A helix proline is the landmark of this site on the target, a Streptomyces protein annotated as a nucleoside 2-deoxyribosyltransferase. Framework and CDR3 side chains of the starting binder, a 118-residue nanobody, gather around it.

Target sequence: MSQIKVLLVGGPSFFPPEERVQFTASLTEKIKHRFGAGYEHFLHEGEYEKLDGDDIPVFVWKTRTAIAE

Starting nanobody: QVQLVESGGGLVQPGGSLRLSCAASGFTISDTAMTWVRQAPGKGPEWIAVIARSGRIYRTDSTKGRFTISRDNAKNTLYLQMTSLKPEDTALYYCAKYISSSGGSYYRGPGTQVTVSS

A model of the two together, with the target as the first chain:
Amino acid sequence: MSQIKVLLVGGPSFFPPEERVQFTASLTEKIKHRFGAGYEHFLHEGEYEKLDGDDIPVFVWKTRTAIAE
Amino acid sequence: QVQLVESGGGLVQPGGSLRLSCAASGFTISDTAMTWVRQAPGKGPEWIAVIARSGRIYRTDSTKGRFTISRDNAKNTLYLQMTSLKPEDTALYYCAKYISSSGGSYYRGPGTQVTVSS
């Protein structure tokens, strides 16, 4: 199944480097990723970066939302 | 063979400054995003900043703008300029390059120790 490899930038510094390369089905929808007691929200704003020889989309952190408070 | 070697760390007083270097070989640093990561004892790795191929910089809030990532493409070297250093900045600092389609793997160097203490 085709998934798009993307790079997540910004947000909390302790959002681990190894979690910052992810796969998504759509560039037009935000990525909502669970981290601790909340979600980190990332959006694609048209930037690309080269990883493994292929350009991949960059998603930029926008906000955090809480889960159980 | 990709190799990254960090230098410039050391013992510094609070409020001080350091410039870290990351000498890269086996690839051209301007062809890919480069990042700085730090890890303090007993803590997970902390993503500090990335410089894109274009030179655009993405950073986290952990350093409150006190650290500046840059590069010298002619020397194939990445830099981290640190100012207003605090004891909580004490950590092993290393540069990294993402490498894998398998998700999240990266090359890193052995790191350079920064210790901020009065």

That proline is target Pro17, and CDR1 and CDR2 meet an acidic stretch around target Glu49. Numbering runs sequentially along each chain and follows no antibody scheme. Every structure and every effect on binding here is computed, not measured. Substitutions are always in the binder, and each mutant is built on and compared with the reference, the best design so far.

Do Arg53Lys and Tyr58Asp make the nanobody a weaker binder?

Result: Yes, a far weaker one in the prediction. In CDR2, Arg53 forms a salt bridge with target Asp55 and a hydrogen bond to the backbone of target Tyr48, while Tyr58 rests on target Val9. The mutant cannot be placed reliably, but aspartate is plausibly a poor partner for that valine.

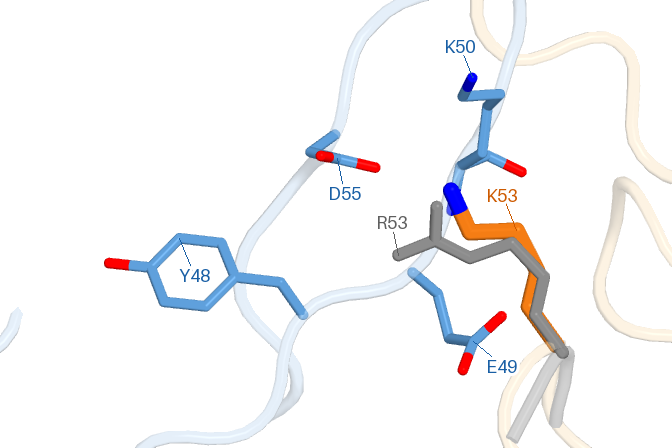
Arg53Lys overlaid on the reference pose, with the old side chain gray, the new one orange, and target Tyr48, Glu49, Lys50 and Asp55 blue. Here and below, any dashes link polar atoms that lie close in one sampled model; a bond that most other predictions lack is treated as absent in the text.

Do Arg53Gln, Arg59Tyr and Ile99Pro make it bind better?

Result: No, it is predicted to bind far worse. Neutral glutamine cannot keep the salt bridge to target Asp55, and proline may distort CDR3, although binder Arg59 and Ile99 only graze the target. Without a dependable structure, these remain guesses.

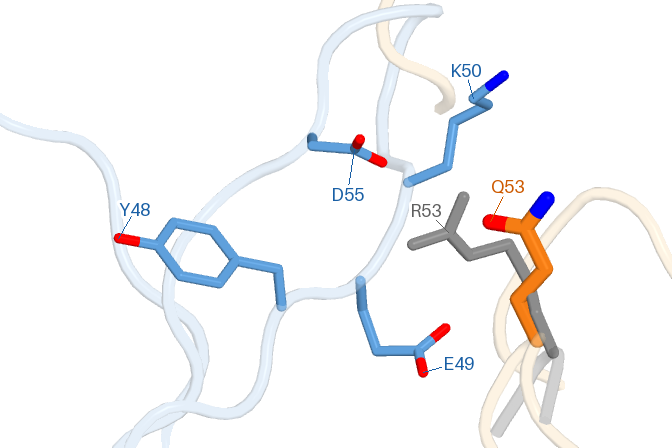
Arg53Gln overlaid on the reference pose, beside target Tyr48, Glu49, Lys50 and Asp55.

Is binding lost with Thr32Arg and Ala33Arg?

Result: Yes, computed binding declines. In CDR1, Ala33 lies against target Glu49 and hydrogen-bonds to it through its own backbone, while Thr32 skims the surface. The new arrangement is uncertain. Adjacent arginines may be hard to accommodate, even beside a glutamate.

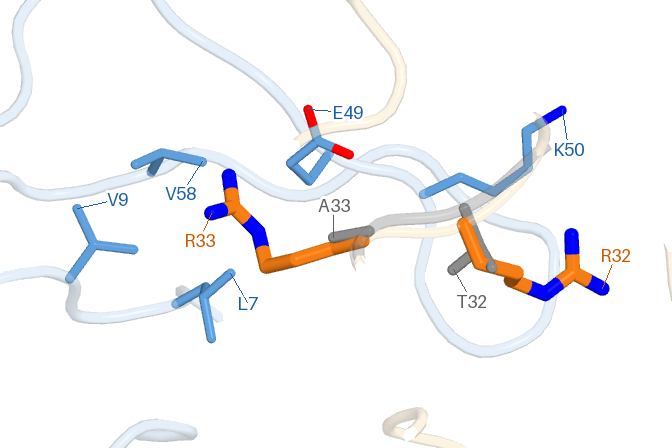
Thr32Arg and Ala33Arg on the reference pose, near target Leu7, Glu49 and Lys50.

Would Asp31Ala and Tyr58Arg help or hurt the interaction?

Result: Hurt, by prediction. Asp31 in CDR1 hardly reaches target Lys50, whereas Tyr58 lies on target Val9. No trustworthy placement emerges, though a charged side chain may suit that nonpolar spot less well than a ring does.

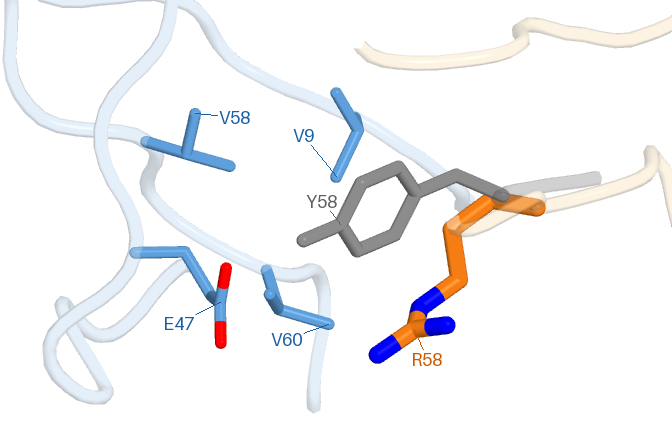
Tyr58Arg on the reference pose, near target Val9, Glu47, Val58 and Val60.

Is the mutant with Thr32Tyr and Tyr58Val better, worse or tied?

Result: Roughly tied in predicted binding, so the reference stays. The new valine keeps the contact with target Val9, suggesting that a smaller hydrophobic group can serve here. Binder Tyr32 settles against target Lys50, while binder Arg53 loses both its packing and its like-charge proximity to that lysine.

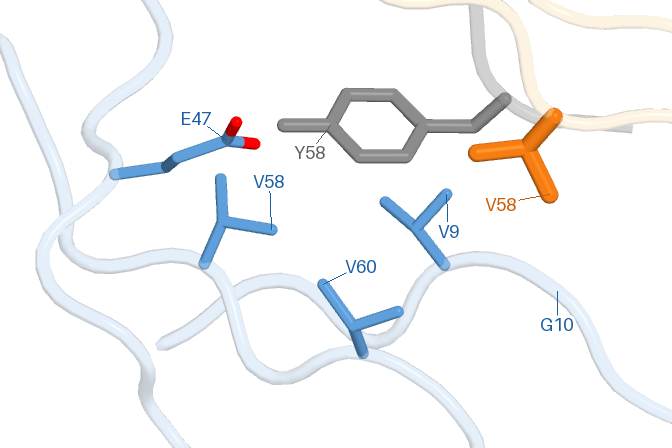
Tyr58Val with target Val9, Gly10, Glu47, Val58 and Val60.

Do Arg53Trp and Tyr98Lys weaken binding?

Result: Yes, modelled binding is far weaker. Tyr98 in CDR3 nestles among target Leu7, Pro17, Val21 and Leu51 and hydrogen-bonds to the proline's backbone. Lysine probably fits this greasy patch badly, but the salt bridge from Arg53 goes too, and the mutant's position is unresolved.

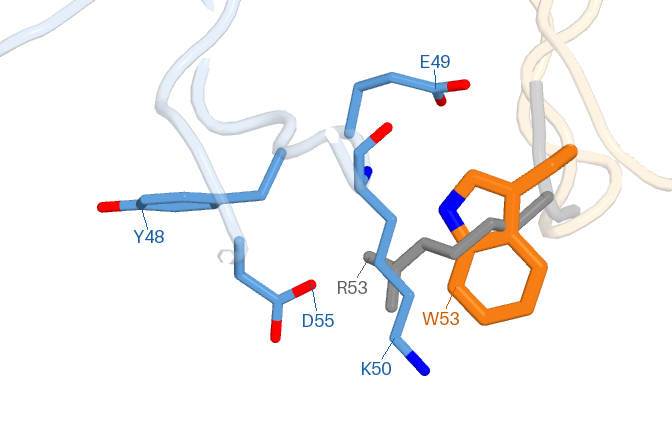
Arg53Trp with target Tyr48, Glu49, Lys50 and Asp55.

Do Ala33Leu and Tyr58Trp improve binding?

Result: Yes, predicted binding goes up greatly, and this mutant becomes the reference. Leu33 keeps alanine's packing and backbone hydrogen bond with target Glu49. Trp58 still covers target Val9 and now reaches target Val60. Burying more nonpolar surface may explain the gain, though neither substitution can claim it alone.

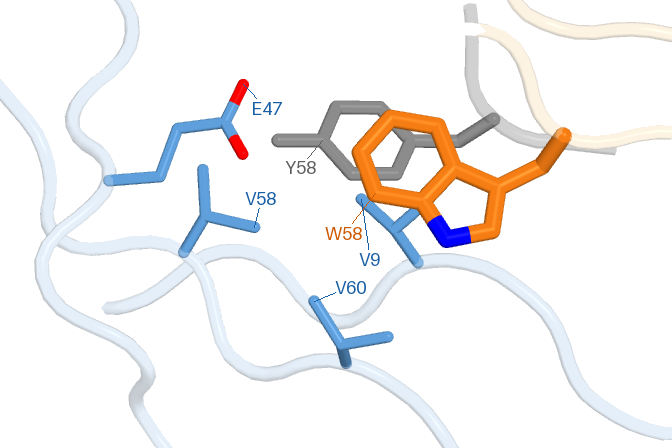
Tyr58Trp with target Val9, Glu47, Val58 and Val60.

Is binding lost with Arg53Glu, Gly103His and Gly104Val?

Result: Yes, it is expected to decline. Glu53 gives up the salt bridge to target Asp55 and, while touching target Lys50, brings a negative charge close to target Glu49. Repulsion may be why binder Leu33 also loses hold of that glutamate. In CDR3, Val104 meets target Glu18 and Val21, and His103 finds no lasting partner.

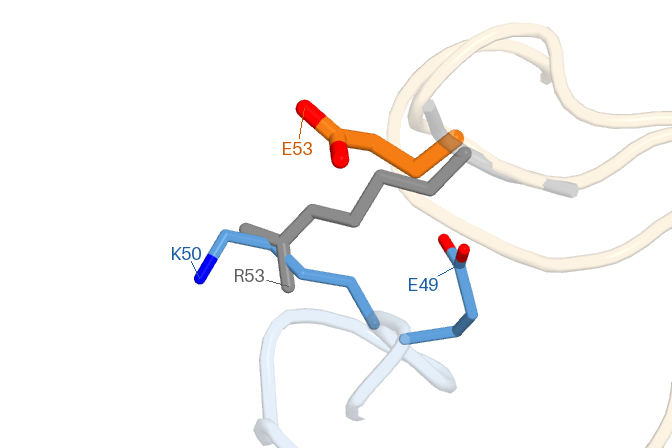
Arg53Glu near target Glu49 and Lys50, with the reference overlaid on the mutant's pose.

Would Ala52Leu and Ile99Pro help or hurt?

Result: Hurt, according to the calculation. Both binder positions gain contact, Leu52 with target Val9 and Glu49, and Pro99 with target Leu7 and Leu51. Nearby, however, binder Tyr98 leaves target Leu51 and binder Ser100 loses its backbone hydrogen bond to target Lys5. The new packing may come at the expense of better interactions.

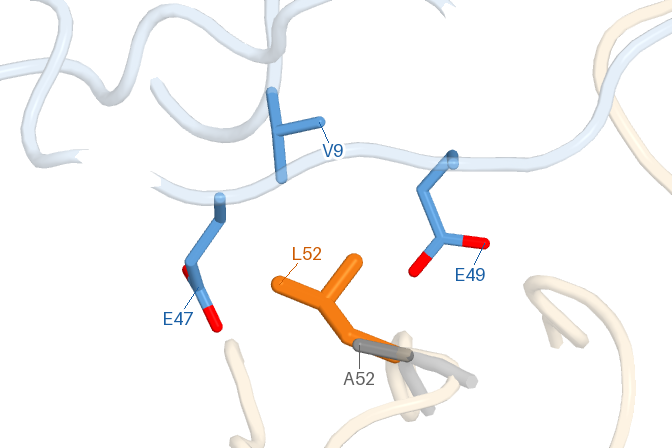
Ala52Leu with target Val9, Glu47 and Glu49.

Is the pairing of Arg56Asn and Gly104Val better, worse or tied?

Result: Far worse in predicted binding. Arg56 in CDR2 forms salt bridges with target Glu45 and Glu47, whereas asparagine offers only a hydrogen bond to the latter. Val104 adds packing on target Pro17, Glu18 and Val21, but binder Tyr98 and Ser100 again lose contacts. Lost charge pairing and a disturbed CDR3 could both contribute.

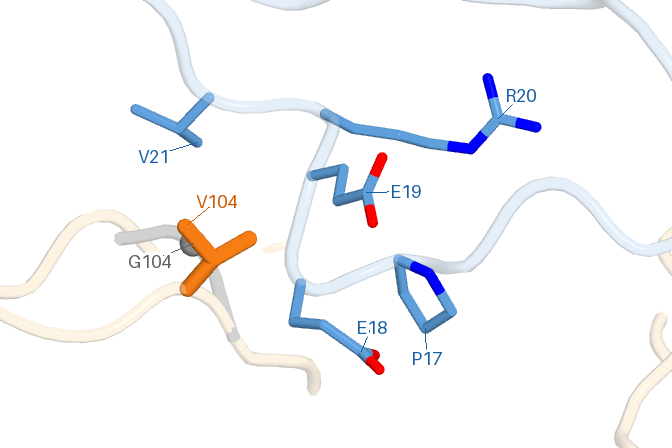
Gly104Val with the target stretch from Pro17 to Val21.

Do Thr32His, Arg53His and Ile99Phe make a weaker binder?

Result: No, a stronger one by prediction, and all three pass into the reference. His53 leans on target Lys50 instead of bridging to target Asp55, His32 drops threonine's hydrogen bond to that lysine's backbone, and Phe99 stays peripheral. The nanobody shifts, moving its Leu33 from target Glu49 to Leu51 and bringing its Val37 and Trp47 onto target Pro17 and Val9, respectively. This closer matching of hydrophobic surfaces may outweigh the lost polar bonds.

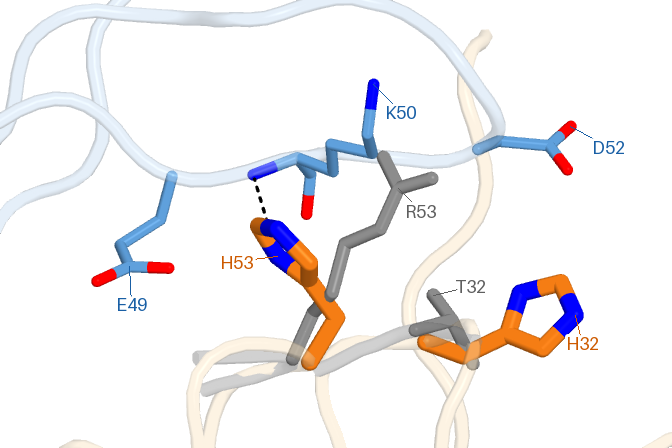
Arg53His and Thr32His near target Glu49, Lys50 and Asp52, with the reference overlaid on the mutant's pose.

Do Ala52Phe and Trp58Tyr make it bind better?

Result: No, it is computed to bind far worse. Where Ala52 touches just target Glu49, phenylalanine also spreads over target Val9, Glu47 and Val58. Tyr58 stays on target Val9 but trades target Glu49 and Val58 for Val60. The binder moves, its Leu33 leaving target Leu7 and Leu51 and its Val37 leaving target Pro17, as though the phenyl ring were a wedge.

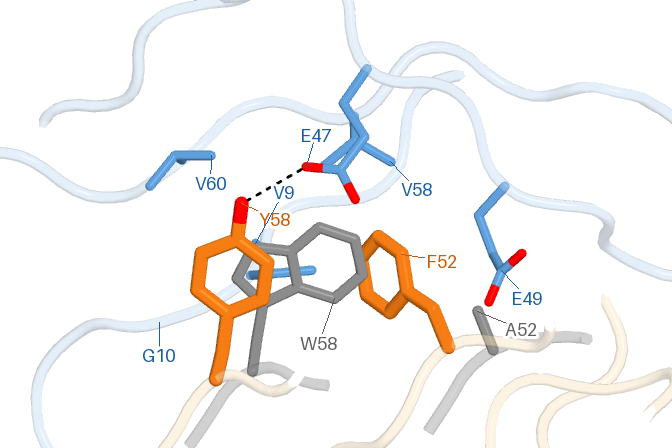
Trp58Tyr and Ala52Phe with target Val9, Glu47, Glu49, Val58 and Val60.

Is binding lost with Ala52Phe and His53Ser?

Result: Yes, predicted binding falls steeply. Ser53 exchanges histidine's contact with target Lys50 for hydrogen bonds to target Glu49. Phe52 occupies the same patch as before, and the binder again slides out of its Leu33 and Val37 hydrophobic contacts. The repetition casts suspicion on the phenylalanine.

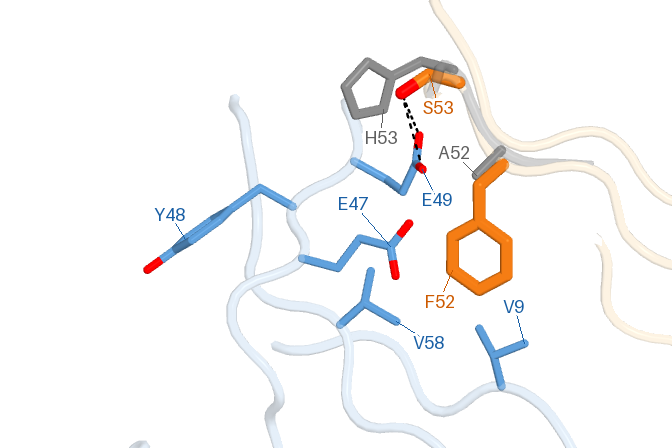
Ala52Phe and His53Ser near target Val9, Glu47, Glu49 and Val58, with the reference overlaid on the mutant's pose.

Would His32Thr and Ala52Phe help or hurt?

Result: Hurt, and badly, in the model. Thr32 engages more than histidine does, touching target Leu51 and hydrogen-bonding to the backbone of target Asp52. Yet with Phe52 against target Val9 and Glu49, binder Leu33 once more loses target Leu7 and Leu51. Bulk at binder position 52 is the likely common cause, though it is never tested alone.

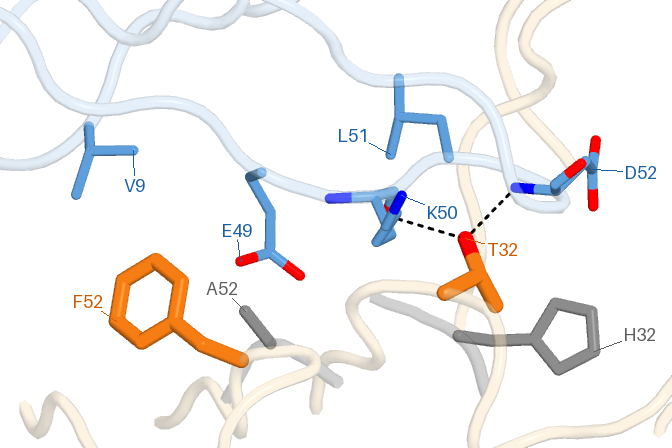
His32Thr and Ala52Phe with target Val9, Glu49, Lys50, Leu51 and Asp52.

Is the mutant with Trp58Tyr and Phe99Leu better, worse or tied?

Result: Better in predicted binding, and it becomes the reference. Tyr58 keeps tryptophan's contacts with target Val9, Glu49 and Val58 and adds a hydrogen bond to the glutamate, which also gains a salt bridge from binder Arg56. Leu99 only brushes target Leu51. The added polar bonds may explain why tyrosine suits this pose, but the leucine could contribute too.

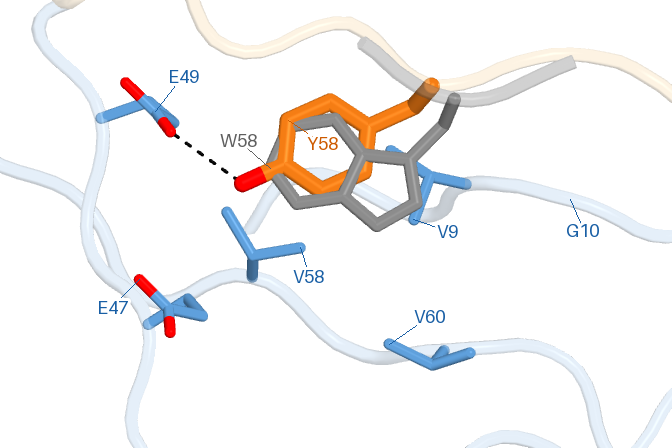
Trp58Tyr with target Val9, Glu47, Glu49, Val58 and Val60.

Do Tyr98Leu and Ser100Asp weaken binding?

Result: Yes, it is predicted to be far weaker. Leucine cannot make tyrosine's hydrogen bond to the backbone of target Pro17. Ser100 hydrogen-bonds to target Asp52, so an aspartate there would probably be repelled. Both explanations rest on the reference, since the mutant has no reliable pose.

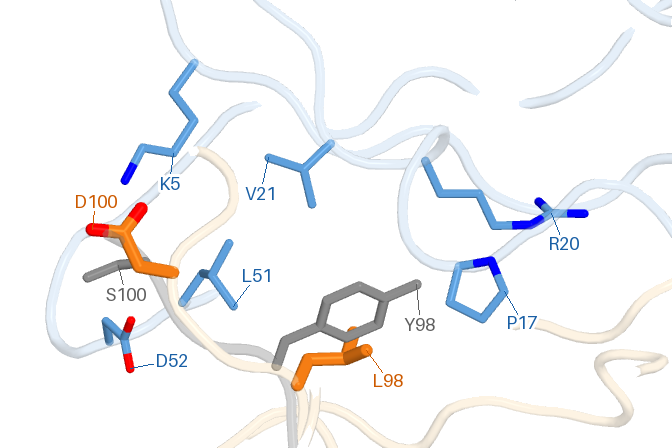
Ser100Asp and Tyr98Leu with target Lys5, Pro17, Val21, Leu51 and Asp52.

Do Gly103Leu and Gly104Tyr improve binding?

Result: No, modelled binding is worse. The CDR3 glycines scarcely meet the target, whereas Leu103 reaches target Gln22 and Phe23 and Tyr104 lies on target Glu18. These added contacts do not explain the decline. The loop may need the backbone freedom that glycine allows.

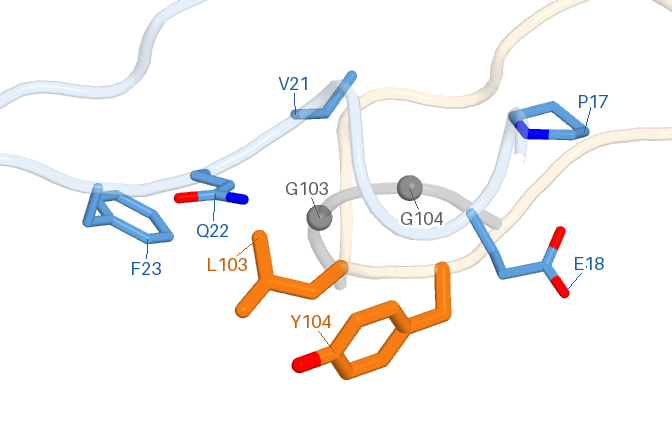
Gly103Leu and Gly104Tyr with target Pro17, Glu18, Val21, Gln22 and Phe23.

Is binding lost with Ser54Phe, Arg59Tyr and Ser100Val?

Result: Yes, computed binding drops sharply. Phe54 forfeits serine's hydrogen bond to target Glu49 and finds no stable contact in return. Val100 touches target Lys5 and Leu51 but lacks the hydrogen bonds to target Lys5 and Asp52. Position 59 remains marginal, although neighboring binder Thr60 loses its bonds to the backbone of target Gly11 and Ser13. Together, these polar losses probably account for the drop.

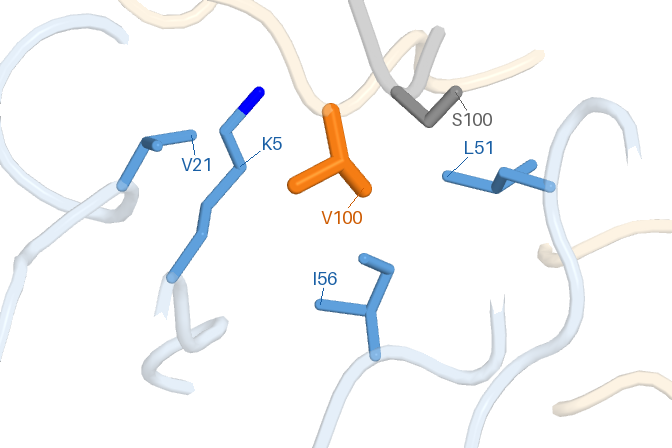
Ser100Val near target Lys5, Val21, Leu51 and Ile56, with the reference overlaid on the mutant's pose.

The best design overall comes from the Trp58Tyr and Phe99Leu mutant and is predicted to bind far better than the start, in a confidently modelled complex. Its net substitutions are Thr32His, Ala33Leu, Arg53His and Ile99Leu.

Its sequence: QVQLVESGGGLVQPGGSLRLSCAASGFTISDHLMTWVRQAPGKGPEWIAVIAHSGRIYRTDSTKGRFTISRDNAKNTLYLQMTSLKPEDTALYYCAKYLSSSGGSYYRGPGTQVTVSS

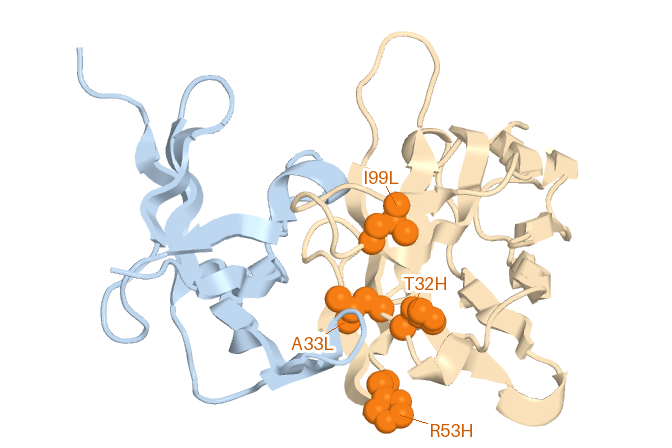
The whole final complex, with the target pale blue, the binder pale orange and side chains that differ from the start as orange spheres.

What does this target want from a binder?

The predictions favor a nonpolar cradle for target Pro17, built from binder Val37, Pro45, Trp47, Tyr98 and Tyr106, with Tyr98 also supplying a hydrogen bond. Framework Glu46, Trp47 and Thr60 to Ser62 hold the target loop at Gly11 and Ser13 through further hydrogen bonds, although these binder positions are never varied. A leucine at binder position 33 covers target Leu7 and Leu51.

Along the acidic stretch, the predictions favor well-placed polar partners: binder Arg56 for target Glu47 and Glu49, binder Ser54 for target Glu49, and binder Ser100 for target Asp52. Binder position 58 suits an uncharged side chain that covers target Val9, with tyrosine adding a hydrogen bond in the final pose. Histidine serves at binder position 53 without a salt bridge.

The predictions argue for keeping binder Ala52, Gly103 and Gly104 small, and against acids at binder positions 53, 58 and 100 or proline at 99. Because the substitutions come in groups, each of these preferences is an inference. Extra contact from a larger side chain is worth having only if the interface as a whole still fits.